We start with a 78-residue helical minibinder, rich in charged side chains, for which the model finds no definite seat on the target, a RAMA domain-containing protein from Bacteroidota.

Here is the target: MEAKTNDLTEITLKMLLDEGIIENGTVLYSDTNPTKTAKINSDGFIDLKIDGSQKLYPFPSGAARALVNLSVNGWKFWKIKINDELKEISELRQIYKERKK

And here is the starting binder: DSESEEEEEKMERIEQALVELIRKLENGDFTEEDEEEFRRIAEIARKYFEKEDEEAREMIRFIKYFERKIEEAARRRR

Every structure and every change in binding here comes from computation, with nothing measured in the lab.

Our first step is E55Y, in the binder's third helix, and it strengthens the predicted association. The binder now settles into place, with the tyrosine against target F59, S61, G62 and R65 and its backbone hydrogen-bonded to target S71. A broad ring plausibly covers this patch better than a charged glutamate does. We keep Y55.

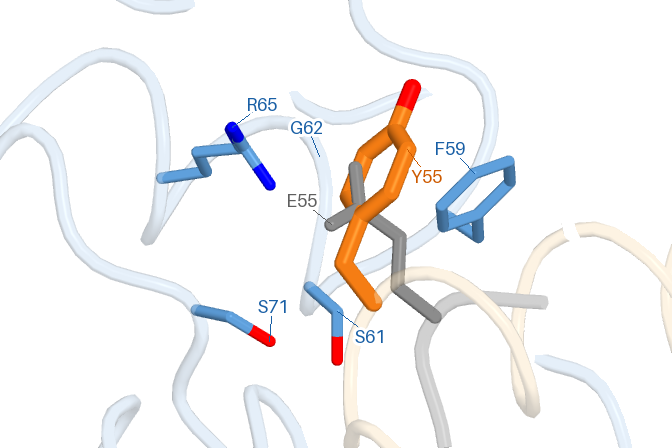
E55Y beside target F59, S61, G62, R65 and S71, with the old side chain gray, the new one orange and the target's residues blue. These views use one predicted model apiece and draw its polar contacts as dashes; only those that persist from model to model count as bonds in the text.

Next come E58D and Y65L, both in the third helix, and the complex is predicted to bind less tightly than the best design so far. E58 hydrogen-bonds to target S61 and W75, while Y65 rests on target T12 and M15. With both shortened, the placement becomes uncertain. Either could be falling short of its partners, and we keep neither.

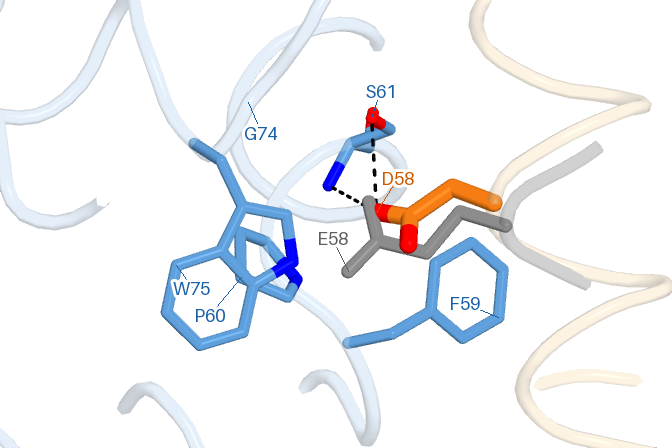
E58D with target F59, P60, S61, G74 and W75.

We alter the binder by E54K, and its modelled grip loosens sharply. E54, early in the third helix, touches target V72 and N73 and bonds to target S71 through its backbone. With lysine, no clear pose survives. Positive charge is generally unfavorable at the start of a helix, which may contribute. E54 stays.

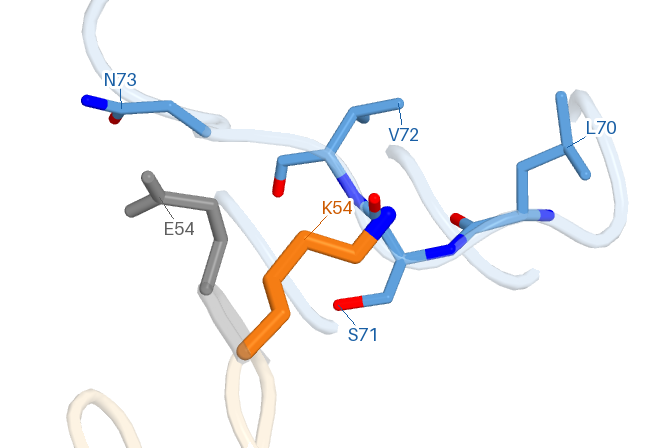
E54K laid onto the earlier design's pose, near target L70, S71, V72 and N73.

A74K, toward the far end of that helix, strengthens the predicted association. Neither alanine nor lysine makes lasting contact with the target, so the contacts do not explain the gain. We carry K74 forward.

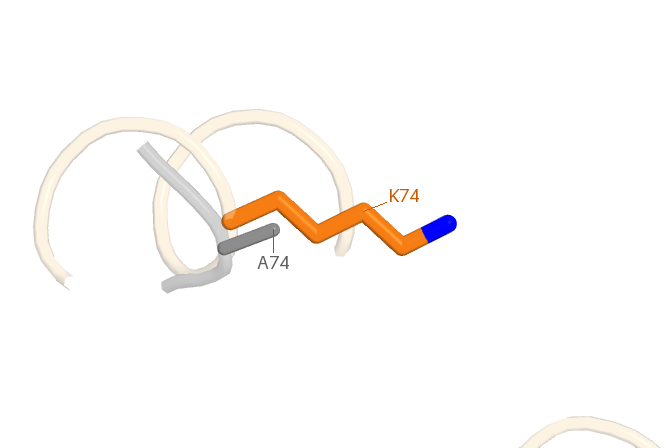
A74K, with no target residue close enough to be drawn.

Now to the first helix, where the M11R variant is predicted to bind far less tightly. Methionine lies against target R65, and with arginine the binder has no reliable placement. Repulsion between like charges is a tempting explanation, but one variant cannot establish it. We retain M11.

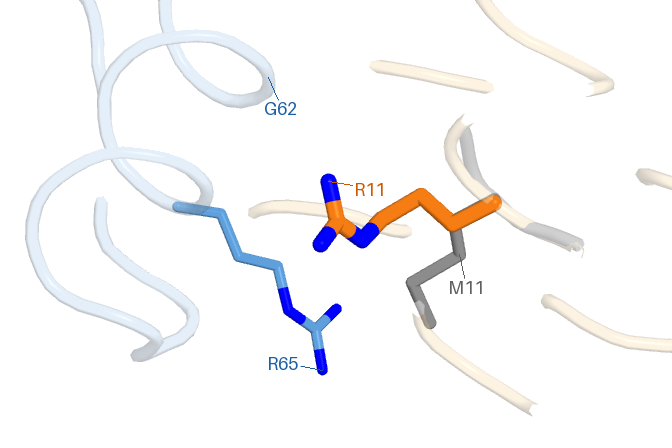
M11R near target G62 and R65.

We try Y55I, and the computed grip loosens greatly. Tyrosine spans the target from F59 to R65 and S71, whereas isoleucine leaves the binder without a settled pose. Hydrophobicity alone seems insufficient here, and the ring's reach and flat shape probably matter. Y55 remains.

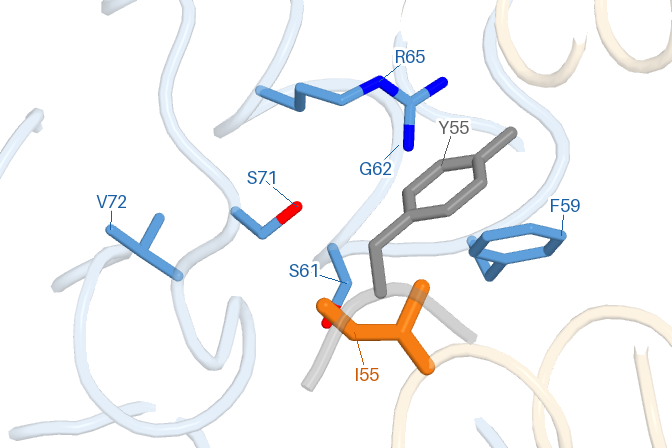
Y55I among target F59, S61, G62, R65, S71 and V72.

Together, M59H and Y65W, both in the third helix, greatly weaken the predicted association. M59 lies on target F59, and Y65 on target T12 and M15. Histidine is more polar than methionine and tryptophan bulkier than tyrosine, so either might explain why the pose is lost. We drop both.

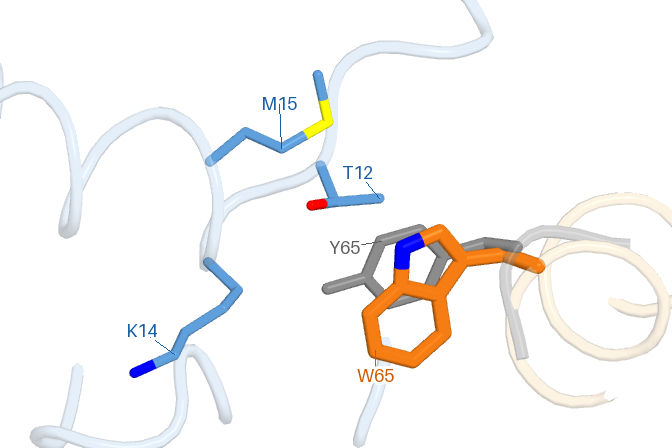
Y65W beside target T12, K14 and M15.

With E15T and E58R, the complex is expected to bind much less tightly. E15, in the first helix, leans on target P58, and the variant has no dependable pose. Arginine cannot accept hydrogen bonds from target S61 and W75 as E58 can, but threonine's shorter reach may also matter. Both glutamates stay.

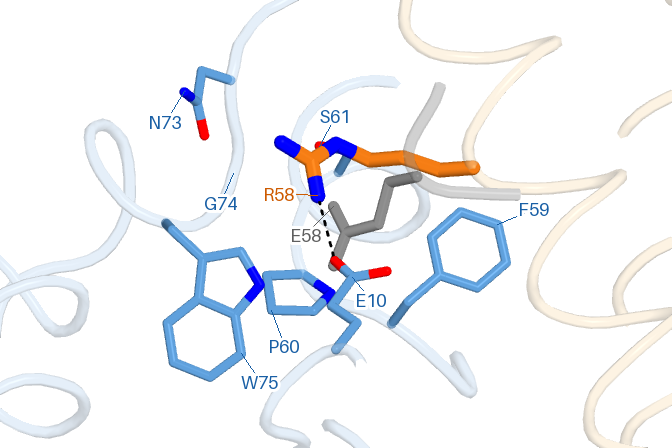
E58R with target E10, F59, P60, S61, N73, G74 and W75.

The next step pairs E54S with E58D, and the modelled grip becomes far looser. These side chains face target V72 and N73, and target S61 and W75, respectively, and shortening both leaves the placement unresolved. Aspartate at 58 has now appeared in two losing variants, which suggests that length matters, though it has never come alone. We discard the pair.

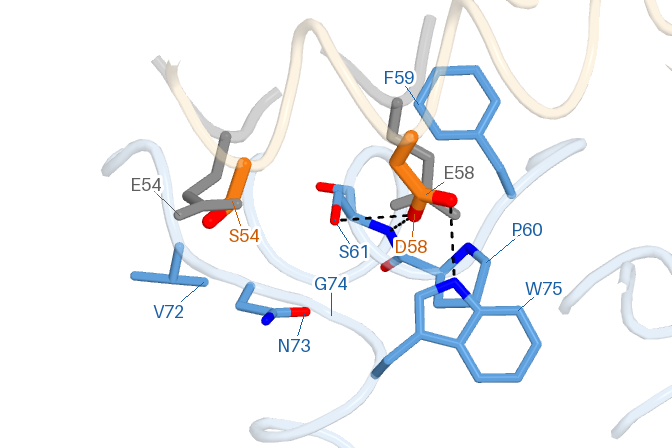
E58D and E54S near target F59, P60, S61, V72, N73, G74 and W75.

We combine M11R with F49L, and this strengthens the predicted association. R11 lies against target R65, as methionine did, despite the like charge, and binder E3 gains a salt bridge to that same target arginine. Position 49, in a binder loop, makes no sustained target contact as either residue.

Remember that M11R alone fared very badly, so repulsion cannot be the whole story. F49L changes how the arginine is tolerated, perhaps by adjusting the binder's own packing, but we have not seen F49L by itself. Both go forward.

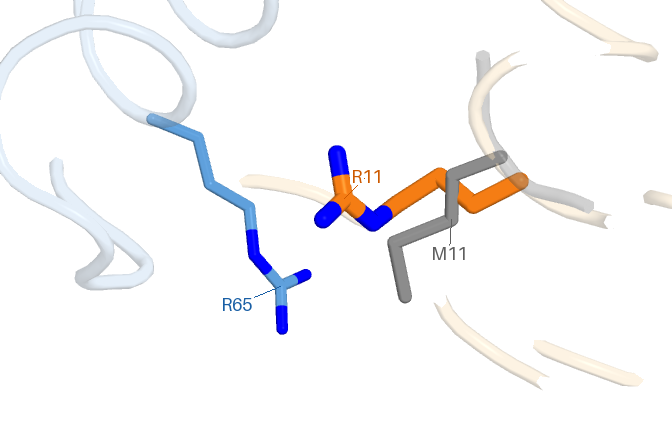
M11R beside target R65.

The variant carrying E3D and V19H is predicted to bind far less tightly, and it loses its defined pose. Near the binder's N-terminus, aspartate may be too short to maintain E3's salt bridge to target R65. In the first helix, polar histidine may fit poorly where V19 nestles against target F45, L56 and P58. We cannot separate the effects, and take neither replacement.

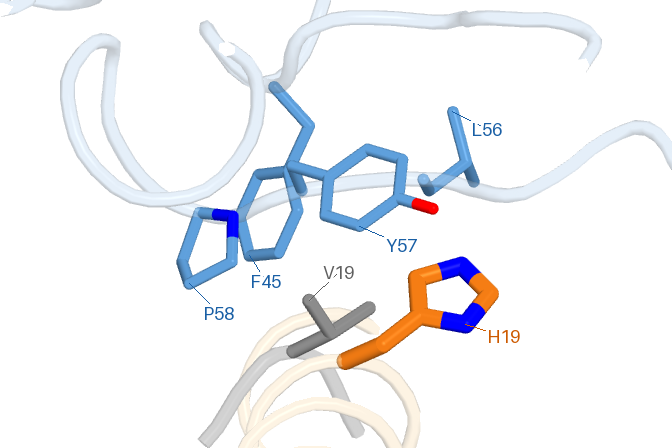
V19H against target F45, L56, Y57 and P58.

We introduce E15Q and E54Q, and the computed grip slackens greatly. The glutamates touch target P58 and the target's S71 to N73 loop, respectively. Glutamine keeps their size while removing their charge, yet the binder no longer finds a clear position. Neither makes a salt bridge to the target, so the contacts offer little explanation. We set this variant aside.

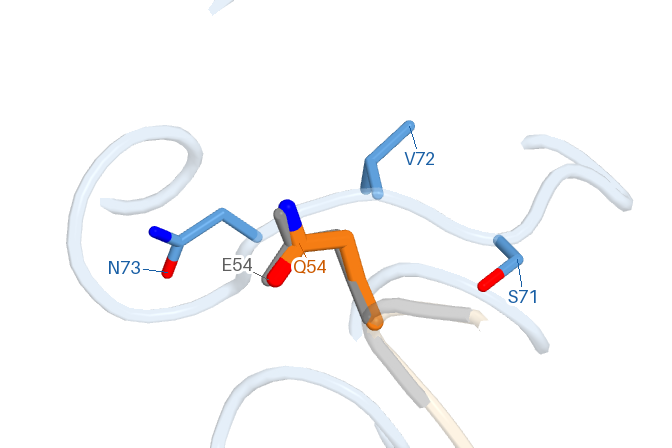
E54Q beside target S71, V72 and N73.

E26Y with D53E greatly weakens the predicted association, leaving no trustworthy pose. E26, in the first helix, only grazes target K14, while D53, in the loop before the third helix, hydrogen-bonds to target S71. A longer side chain could upset that bond, or the new ring could crowd the edge of the site. Neither is kept.

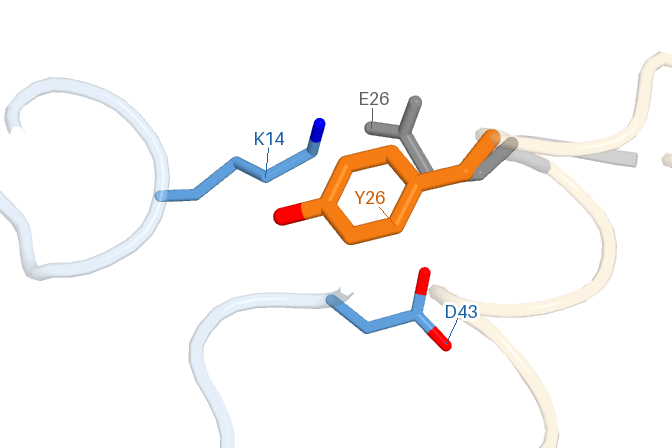
E26Y near target K14 and D43.

With the reversal Y55E, the complex is predicted to bind much less tightly. The ring's packing around target F59, G62 and R65 goes, and we are back to an unplaced binder. The other replacements we have gathered apparently cannot stand in for this tyrosine, so it stays.

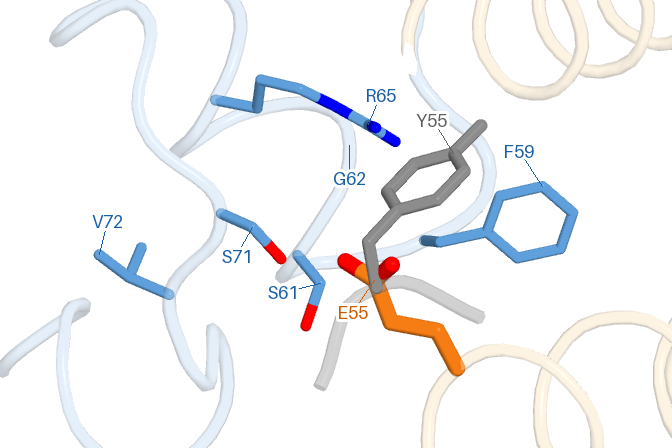
Y55E among target F59, S61, G62, R65, S71 and V72.

Now we make E58Q, and the modelled grip loosens sharply. This time a pose survives. Glutamine still touches target F59 and hydrogen-bonds to target S61, but it loses contact with target P60 and trades the bond to target W75 for one to target N73. Elsewhere, Y55 slips off target S71, and binder R68 loses its bond to the backbone of target E10.

With aspartate and arginine also appearing only in losing variants, we can infer that this site prefers a carboxylate at glutamate's reach. We keep E58.

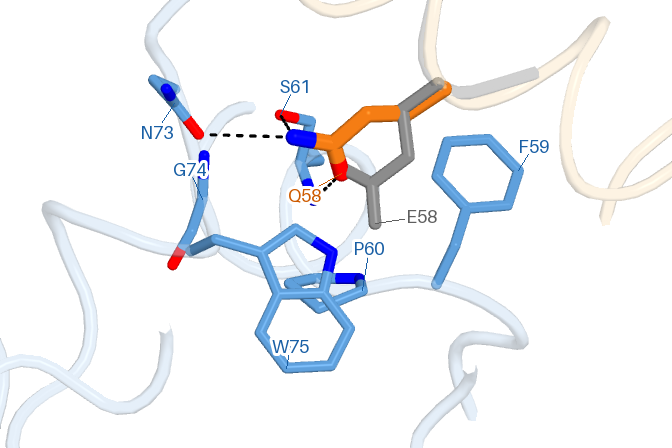
E58Q with target F59, P60, S61, N73, G74 and W75.

I14V and E54P together strengthen the predicted association. Position 14, in the first helix, has no persistent target contact before or after. P54 packs against target S71, V72 and N73, without the backbone hydrogen bond that glutamate made. Proline often suits the start of a helix and may steady this one in a way lysine, serine and glutamine would not, though the valine could share the credit. We adopt both.

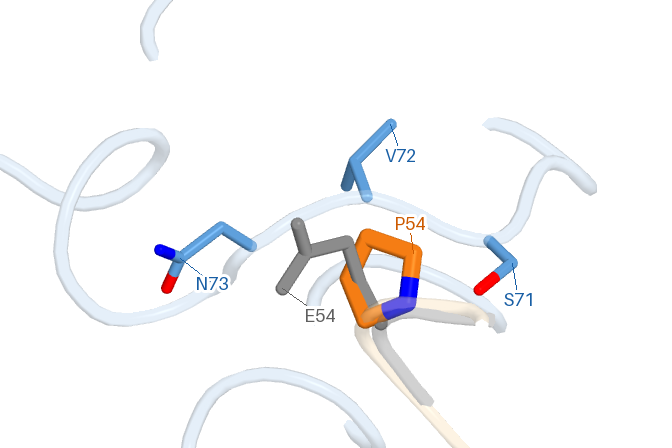
E54P against target S71, V72 and N73.

The Y65D variant is expected to bind less tightly than the best design so far. Tyrosine covers target T12 and M15, while aspartate merely brushes T12. A small, charged group is probably a poor cover for that partly nonpolar surface. We hold on to Y65.

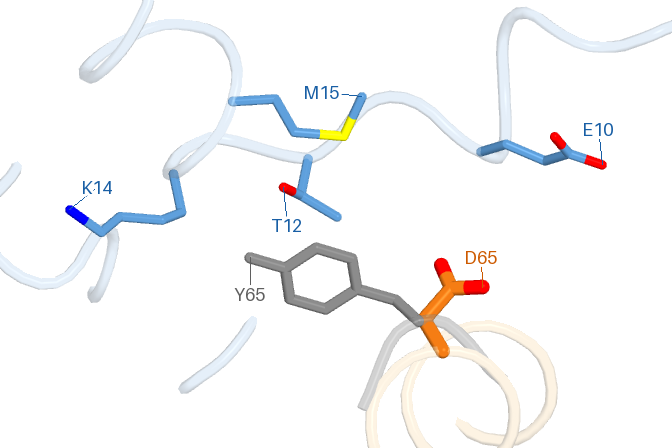
Y65D near target E10, T12, K14 and M15.

We pair Y65D with E26K, and the computed grip loosens greatly. K26 gives up glutamate's glancing contact with target K14 for a salt bridge to target D43, D65 loses touch with the target, and the pose shifts. New contacts form between binder E8 and target R65, binder E15 and target F59, and binder R61 and target E10. But binder R23 loses its own salt bridge to target D43, D53 loses its bond to target S71, and P54 pulls away from that serine.

Since Y65D alone costs less, the lysine seems to add harm here, perhaps by competing with R23. We keep neither.

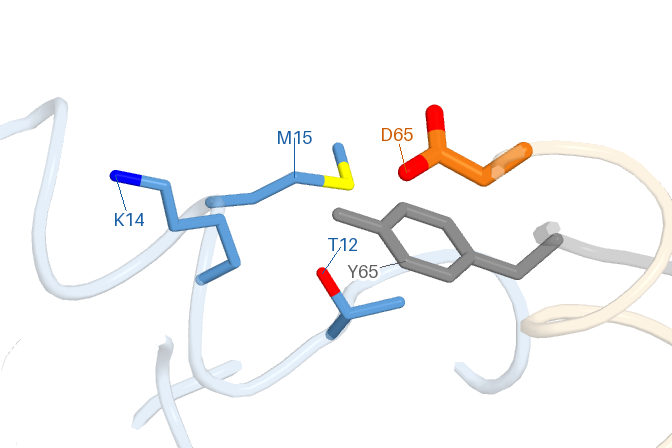
Y65D near target T12, K14 and M15.

That leaves our overall best, carrying M11R, I14V, F49L, E54P, E55Y and A74K. It has a well-defined modelled interface and is predicted to bind far better than the start.

Here is its sequence: DSESEEEEEKRERVEQALVELIRKLENGDFTEEDEEEFRRIAEIARKYLEKEDPYAREMIRFIKYFERKIEEAKRRRR

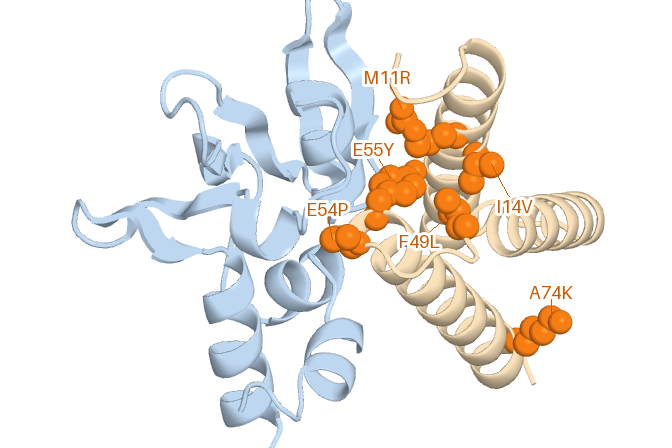
The whole final complex, with the target pale blue, the binder pale orange and the side chains that differ from the start as orange spheres.

So what does this target want? The predictions favor, most clearly, tyrosine at binder position 55, spread over target F59, S61, G62 and R65, and glutamate at 58, hydrogen-bonded to target S61 and W75. They also favor tyrosine at 65 over target T12 and M15 and, less certainly, proline at 54 beside D53, both against the target's S71 loop.

Around these anchors, the model places nonpolar L18, V19, I22, M59 and F62 on the patch formed by target F45, L56, P58 and F59. Salt bridges line the rim, from binder E3, E12 and R23 to target R65, K55 and D43, respectively, although none of these supporting positions is tested alone.

The predictions argue against giving up the ring at 55, neutralizing 58, or placing lysine at 54 or aspartate at 65. They also warn against arginine at 11 without leucine at 49, and against assuming that a new salt bridge helps when it displaces contacts already in place.